Scientist: The target is the Suppressor of fused-like domain-containing protein from Niastella, possibly just one domain of it.
Target sequence: MTGQHLNIITHLTTHFGATPTLLWDPNDEDPQVGCAYFPAEKTGRPWGTLCSVGMSLTPMVLDEHAEDTDTKRAEIVVYVKEDEPDLDDIANKVRWAGAFPFLQEPQTFLGWGHTVHLHDLFRDSELTTLLTLSSIVTADNEPAFQIEGDDVGFIWLTFLTDAEYALKKEQGVNAILDLFGEHQHPVTFDRSRKSYV
Starting binder, our first baseline: MSYVDLSDPKELQYARWVVRQARRAVLPPGKPELTEEEKRRILRTVIFNLRQRSGDPDAKISDEEYERLKRIIDELS
Every structure and every effect discussed here comes from a model, and none has been checked by experiment. Trial 1 makes two changes on the binder's second helix, T45K and F48W. Does the variant gain or lose affinity for the target compared with the baseline?

Colleague: It is predicted to lose affinity, so the baseline stays as it is. In the baseline, the binder's Thr45 sits against the target's Ile136, Thr138 and Asn141 and hydrogen-bonds to Thr138. Lys45 keeps only polar links, to the backbone of Thr138 and to Asn141. Trp48 still touches Thr69 and Ser134 but leaves Asn141, and the binder's Arg44 loses its salt bridge with the target's Glu142. A long, charged lysine probably suits the spot beside Ile136 less well than a compact threonine, though the pair can't tell us which change costs more.

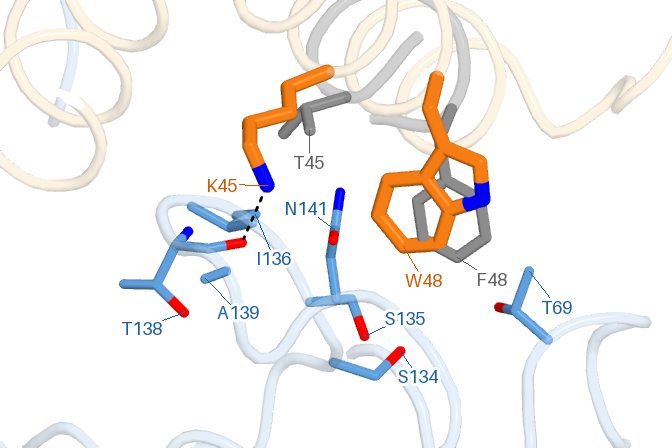
Close-up of T45K and F48W, with the old side chains in gray, the new ones in orange and target residues including Thr69, Ser134, Thr138 and Asn141 in blue. Only one of the repeated predictions is pictured each time, with dashes for its possible hydrogen bonds; a bond that most other predictions lack is treated as absent in the text.

Scientist: Trial 2 changes position 48 alone, F48I. Does that favour or disfavour binding?

Colleague: The prediction is that it disfavours binding, and the baseline is kept. Phe48 rests on the target's Thr69, Ser134 and Asn141. Ile48 loses all three and lies against Glu142 instead, where Arg44 now packs too. Isoleucine is smaller and has no ring, so it may not fill the space that phenylalanine does, and an acidic residue is a poor partner for a greasy side chain.

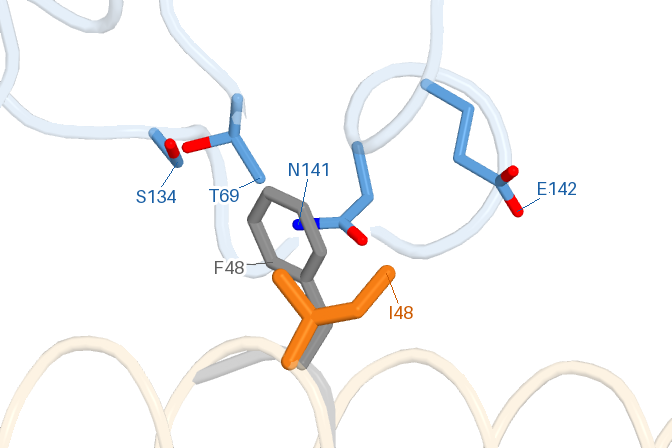
Close-up of F48I beside the target's Thr69, Ser134, Asn141 and Glu142.

Scientist: In trial 3, F48E comes with Q52Y, one turn further along the same helix. If we make both, do we lose affinity?

Colleague: Yes, affinity is expected to fall, and the baseline stands. Glu48 has only slight contact with the target's Thr69 and Asn141. At position 52, the baseline's Gln52 hydrogen-bonds to Thr69, Trp112 and Ser134 and packs against Trp112. Tyr52 covers more surface, reaching Glu67 as well, but keeps only the hydrogen bond to Thr69. A likely reason is that a charged side chain can't replace the phenylalanine's nonpolar contact, but the two changes aren't separated here.

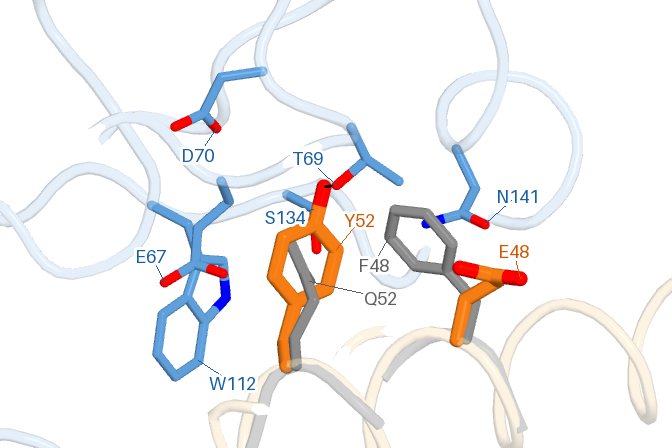
Close-up of F48E and Q52Y near the target's Glu67, Thr69, Trp112, Ser134 and Asn141.

Scientist: Trial 4 moves to the first helix, with A25L. Does this variant gain or lose affinity against the baseline?

Colleague: It loses affinity by a wide margin, according to the prediction, so the baseline doesn't change. Ala25 is a small residue lying against the target's Trp47 and Val137. With Leu25, the model no longer settles on a way for the binder to dock, so there are no new contacts to compare. The extra bulk may simply not fit where alanine does.

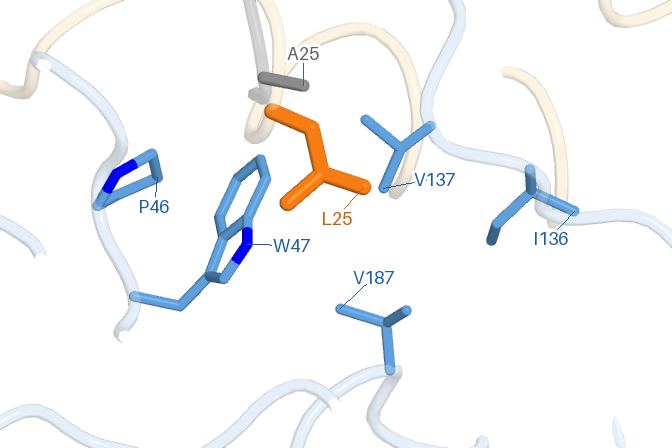
Close-up of A25L by the target's Pro46, Trp47, Ile136, Val137 and Val187.

Scientist: Trial 5 pairs R44I with R53W, both on helix 2. Does it favour or disfavour binding?

Colleague: It strongly disfavours binding in the model, and the baseline remains. Both arginines meet acids on the target: Arg44 forms a salt bridge with Glu142, and Arg53 forms one with Asp178. Arg53 also packs on Leu177, and its backbone hydrogen-bonds to Asn174. The variant has no reliable docked arrangement. Losing two positive charges that face acids is a plausible cause, but this trial can't divide the blame.

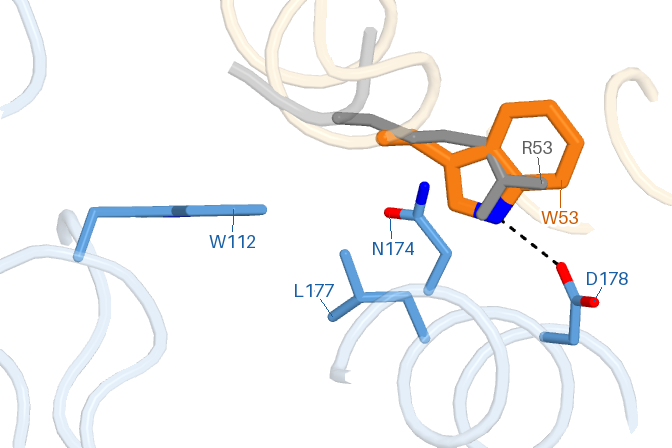
Close-up of R53W with the target's Trp112, Asn174, Leu177 and Asp178.

Scientist: Trial 6 returns to position 48 with F48W on its own. Do we lose affinity?

Colleague: Yes, a large loss is predicted, and we keep the baseline. What is odd is that Trp48 holds on to the target's Thr69, Ser134 and Asn141 and adds Trp112. The cost shows up next door, where the binder's Gln52 loses its hydrogen bonds to Trp112 and Ser134. The larger ring may be crowding that polar cluster. So F48W is enough by itself to do harm, without T45K.

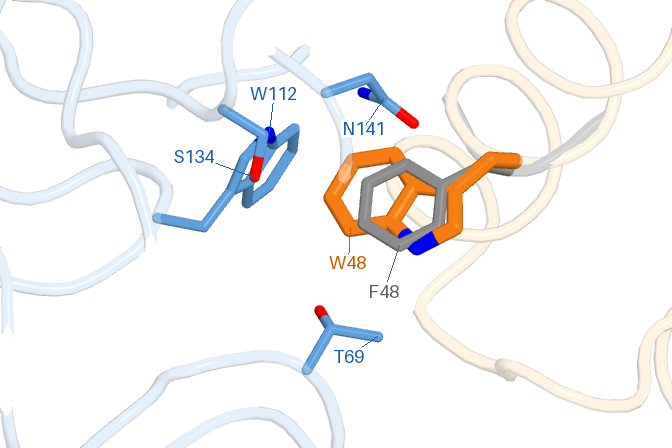
Close-up of F48W near the target's Thr69, Trp112, Ser134 and Asn141.

Scientist: Trial 7 makes two changes on helix 1, Q13R and Q21L. Does the variant gain or lose affinity relative to the baseline?

Colleague: A heavy loss of affinity is predicted, and the baseline holds. Gln13 has only marginal contact with the target's Gly181 and Glu182, while Gln21 lies against Ile136 and Val187. The variant has no dependable pose, so its contacts can't explain the result. Nor can we say which change is responsible.

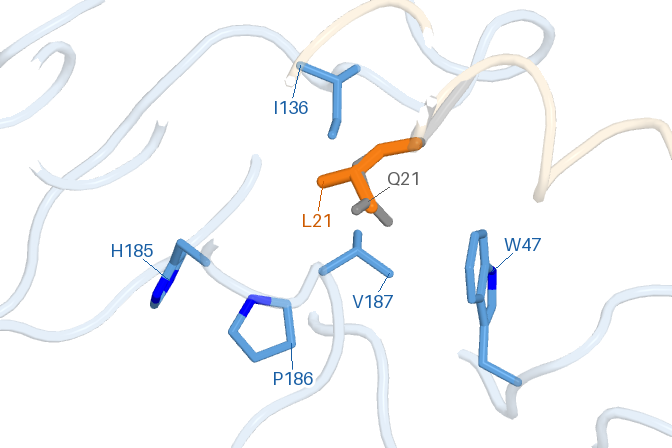
Close-up of Q21L around the target's Trp47, Ile136, His185, Pro186 and Val187.

Scientist: Trial 8 is V18Y with Q21V, again on helix 1. Does it favour or disfavour binding?

Colleague: It is modelled as disfavouring binding, so the baseline is unchanged. Val18 packs on the target's Ile136, whereas Tyr18 only grazes Ile136 and Ser135. Val21 keeps both of Gln21's contacts, Ile136 and Val187. Elsewhere, Ala25 comes away from Val137, Thr45 from Ile136 and Phe48 from Asn141. Tyrosine may be too big for valine's place, shifting its neighbours, but the pairing leaves that open.

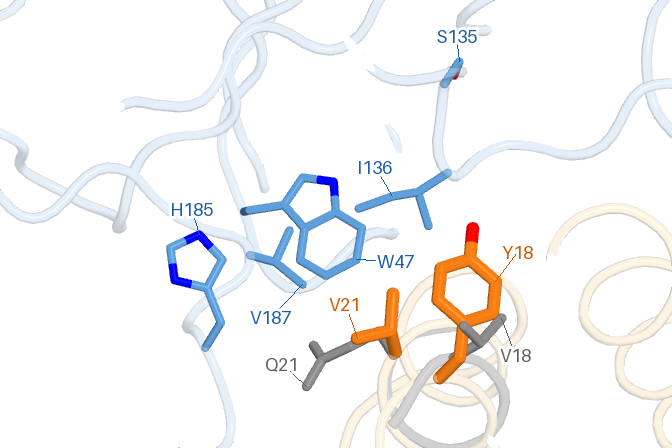
Close-up of V18Y and Q21V by the target's Ser135, Ile136, His185 and Val187.

Scientist: Trial 9 tests R53W alone. If we make it, do we lose affinity?

Colleague: Yes, and the predicted drop is large; the baseline stays. The salt bridge from Arg53 to the target's Asp178 can't form with tryptophan, and the model finds no trustworthy pose in which other contacts might make up for it. The loss of positive charge opposite an acid is the simplest explanation. This also shows that R53W does serious damage without R44I.

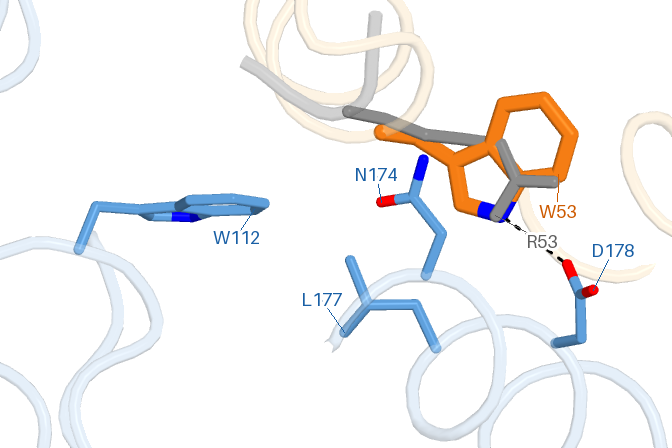
Close-up of R53W, the single change, near the target's Asn174, Leu177 and Asp178.

Scientist: Trial 10 puts in two phenylalanines, Q21F on helix 1 and R44F on helix 2. Does the variant gain or lose affinity compared with the baseline?

Colleague: It is predicted to lose a great deal, and the baseline is retained. Phe21 actually touches more of the target, adding His185 and Pro186 to Ile136 and Val187. Phe44, though, has no lasting contact, so Arg44's salt bridge with Glu142 is gone. Gln52 also loses its hydrogen bonds to Trp112 and Ser134. Greater nonpolar contact at 21 apparently doesn't offset the polar losses, though the share of each change is unknown.

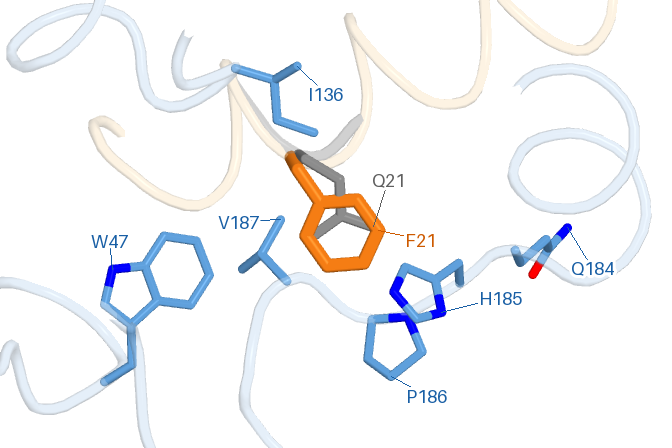
Close-up of Q21F against the target's Ile136, His185, Pro186 and Val187.

Scientist: Trial 11 is R41D, which swaps a positive side chain on helix 2 for a shorter, negative one. Does it favour or disfavour binding?

Colleague: It strongly favours binding in the prediction, so R41D is carried forward and becomes part of the new baseline. The contacts don't explain why. Arg41 packs on the target's Thr138, and Asp41 scarcely meets it. Ala25 also loses Val137, and Phe48 loses Ser134. All we can say is that the gain doesn't come from added contact.

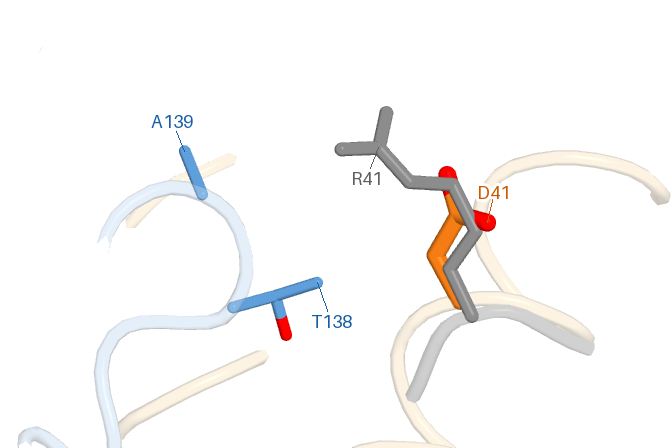
Close-up of R41D beside the target's Thr138 and Ala139.

Scientist: With Asp41 in place, trial 12 makes T45I. Do we lose affinity?

Colleague: Yes, affinity is predicted to fall, and the baseline with Asp41 stays. Ile45 still packs on the target's Ile136, Thr138 and Asn141, and nearby contacts even increase: Ala25 with Val137, Asp41 with Thr138, Phe48 with Ser134. What disappears is Thr45's hydrogen bond to Thr138. Isoleucine is similar in shape but has no polar group to make it, which probably matters here.

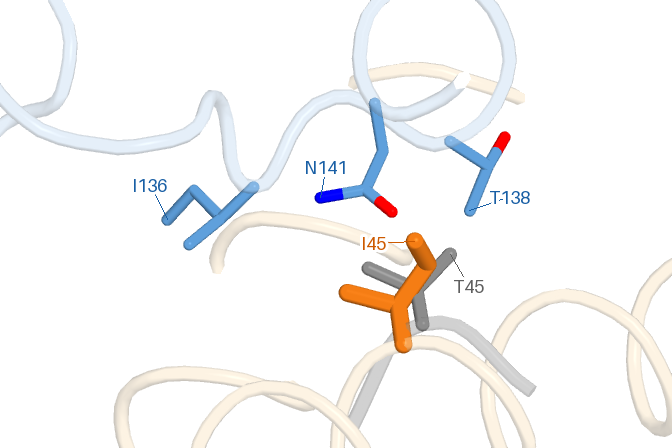
Close-up of T45I with the target's Ile136, Thr138 and Asn141.

Scientist: Trial 13 combines Y14F on helix 1 with N49Q on helix 2. Does the variant gain or lose affinity against the baseline?

Colleague: It is predicted to gain affinity, so both changes join R41D in the baseline. Phe14 packs on the target's Leu177 just as Tyr14 does. Asn49 has only light contact with the target, but Gln49 packs on Ile136 and hydrogen-bonds to the backbone of Ser135. Lys10 also gains a salt bridge with Asp178, and Phe48 reaches Glu142. Glutamine's extra length may be what allows the new contacts, but the two changes are never tried apart.

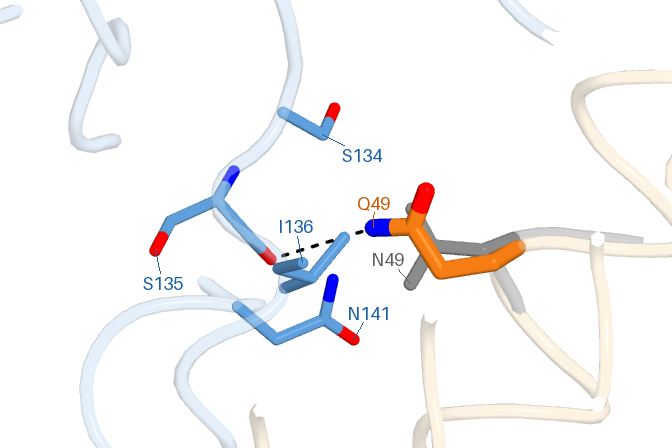
Close-up of N49Q near the target's Ser134, Ser135, Ile136 and Asn141.

Scientist: On that new baseline, trial 14 makes Q21S. Does it favour or disfavour binding?

Colleague: It does neither, by the prediction, and the baseline keeps Gln21. Ser21 still packs on the target's Ile136 but gives up Val187, and Phe48 loses Glu142. Since a much shorter side chain costs nothing noticeable, Gln21 probably contributes little.

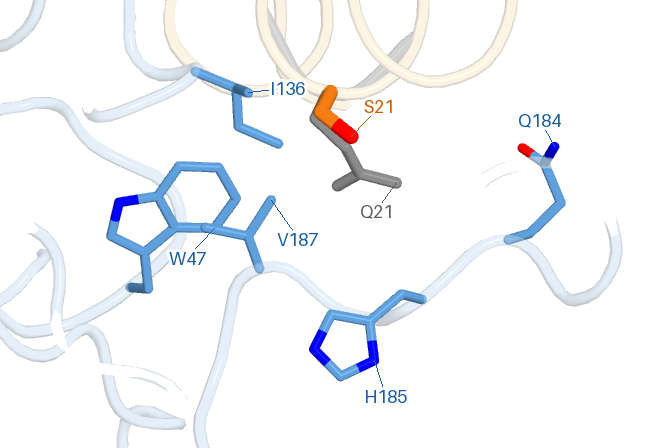
Close-up of Q21S by the target's Trp47, Ile136, His185 and Val187.

Scientist: Trial 15 is P57K, in the loop after helix 2. Do we lose affinity?

Colleague: No, affinity is expected to hold about level, and the baseline keeps Pro57. Both Pro57 and Lys57 pack on the target's Asp68. A lysine near an acid might be expected to help, but no salt bridge appears in the model, which fits the flat result.

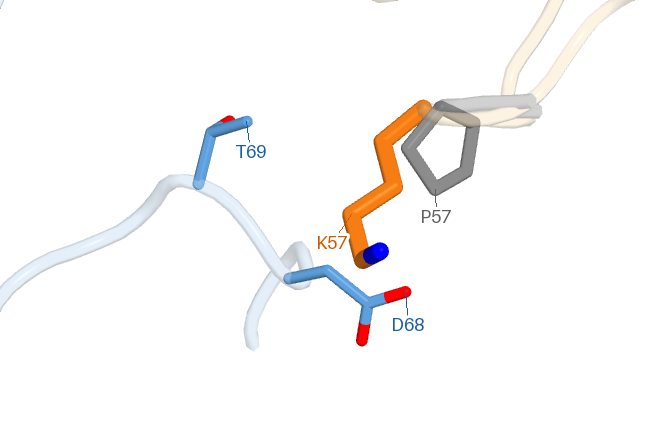
Close-up of P57K beside the target's Asp68 and Thr69.

Scientist: Trial 16 brings back T45I, now with Q52K. Does the variant gain or lose affinity relative to the baseline?

Colleague: A loss of affinity is predicted, and the baseline stays put. Ile45 gives up Thr138 entirely, including the hydrogen bond. Lys52 gains a salt bridge with the target's Glu67 and keeps Thr69 and its packing on Trp112, but it loses the hydrogen bonds to Trp112 and Ser134. Lys10's salt bridge with Asp178 goes too. One new charge pair doesn't seem to repay those polar losses, though T45I already does harm alone, so Q52K's part is unclear.

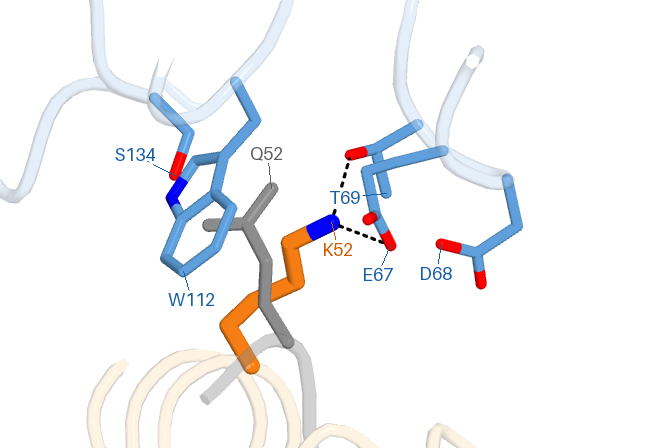
Close-up of Q52K near the target's Glu67, Thr69, Trp112 and Ser134.

Scientist: Trial 17 keeps Q52K but pairs it with D41I. Does it favour or disfavour binding?

Colleague: It is predicted to disfavour binding strongly, and the baseline is kept. Ile41 packs on the target's Thr138, as Asp41 does. Lys52 makes the same trade as before, gaining Glu67 and losing hydrogen bonds to Trp112 and Ser134. Thr45 no longer packs on Thr138 or Asn141, and Lys10 again loses its salt bridge. A greasy side chain may be a poor substitute for aspartate at 41, but Q52K could be responsible as well.

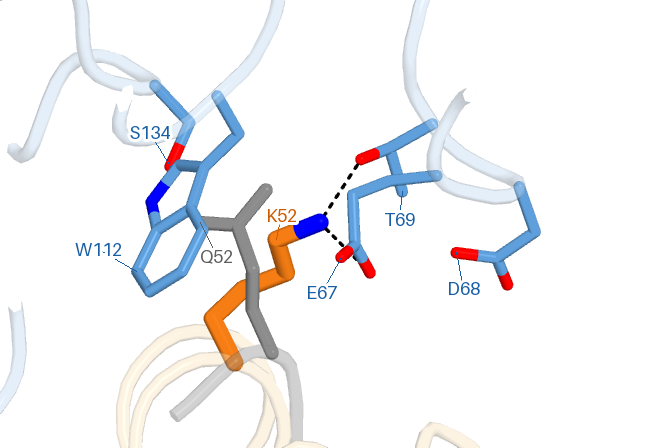
Close-up of Q52K, from the pairing with D41I, by the target's Glu67, Thr69, Trp112 and Ser134.

Scientist: That is the last trial. Which design comes out best overall?

Colleague: The baseline from trial 13, which carries R41D, Y14F and N49Q. It is predicted to bind far better than the starting design, and its modelled interface is a confident one.
Final binder: MSYVDLSDPKELQFARWVVRQARRAVLPPGKPELTEEEKRDILRTVIFQLRQRSGDPDAKISDEEYERLKRIIDELS

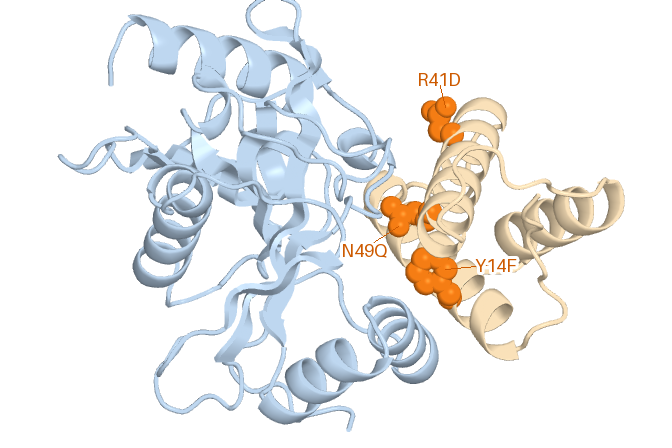
The whole final complex, with the target in pale blue, the binder in pale orange and the side chains that differ from the start as orange spheres.

Scientist: So what does this target want from a binder?

Colleague: The predictions favor two helices with a nonpolar core and well-placed polar groups. On helix 1, Trp17 has the broadest contact, touching the target's Ile136, Trp156, Phe180 and His185 among others, but it is never varied, so its importance is inferred. Position 25 wants something small, since leucine there is badly disfavoured. Position 21 accepts serine as readily as glutamine; its larger or greasier replacements all come with a second change, so they prove little.

On helix 2, keep phenylalanine at 48: isoleucine and tryptophan each fail alone. Keep threonine at 45, which combines a compact shape with a hydrogen bond to Thr138. Keep arginine at 53, facing Asp178. Glutamine looks best at 52, where it bonds to Thr69, Trp112 and Ser134, but tyrosine and lysine are tried only in company. Aspartate at 41 brings a large predicted gain that the contacts leave unexplained. Phe14 and Gln49 help as a pair, with no way to split the credit. Arg44 is less certain: its replacements come only in losing pairs, and its salt bridge with Glu142 is absent from the final model.

The things to avoid are extra bulk in tight places, and giving up a hydrogen bond or salt bridge for more greasy surface. More contact doesn't reliably mean a better predicted binder here.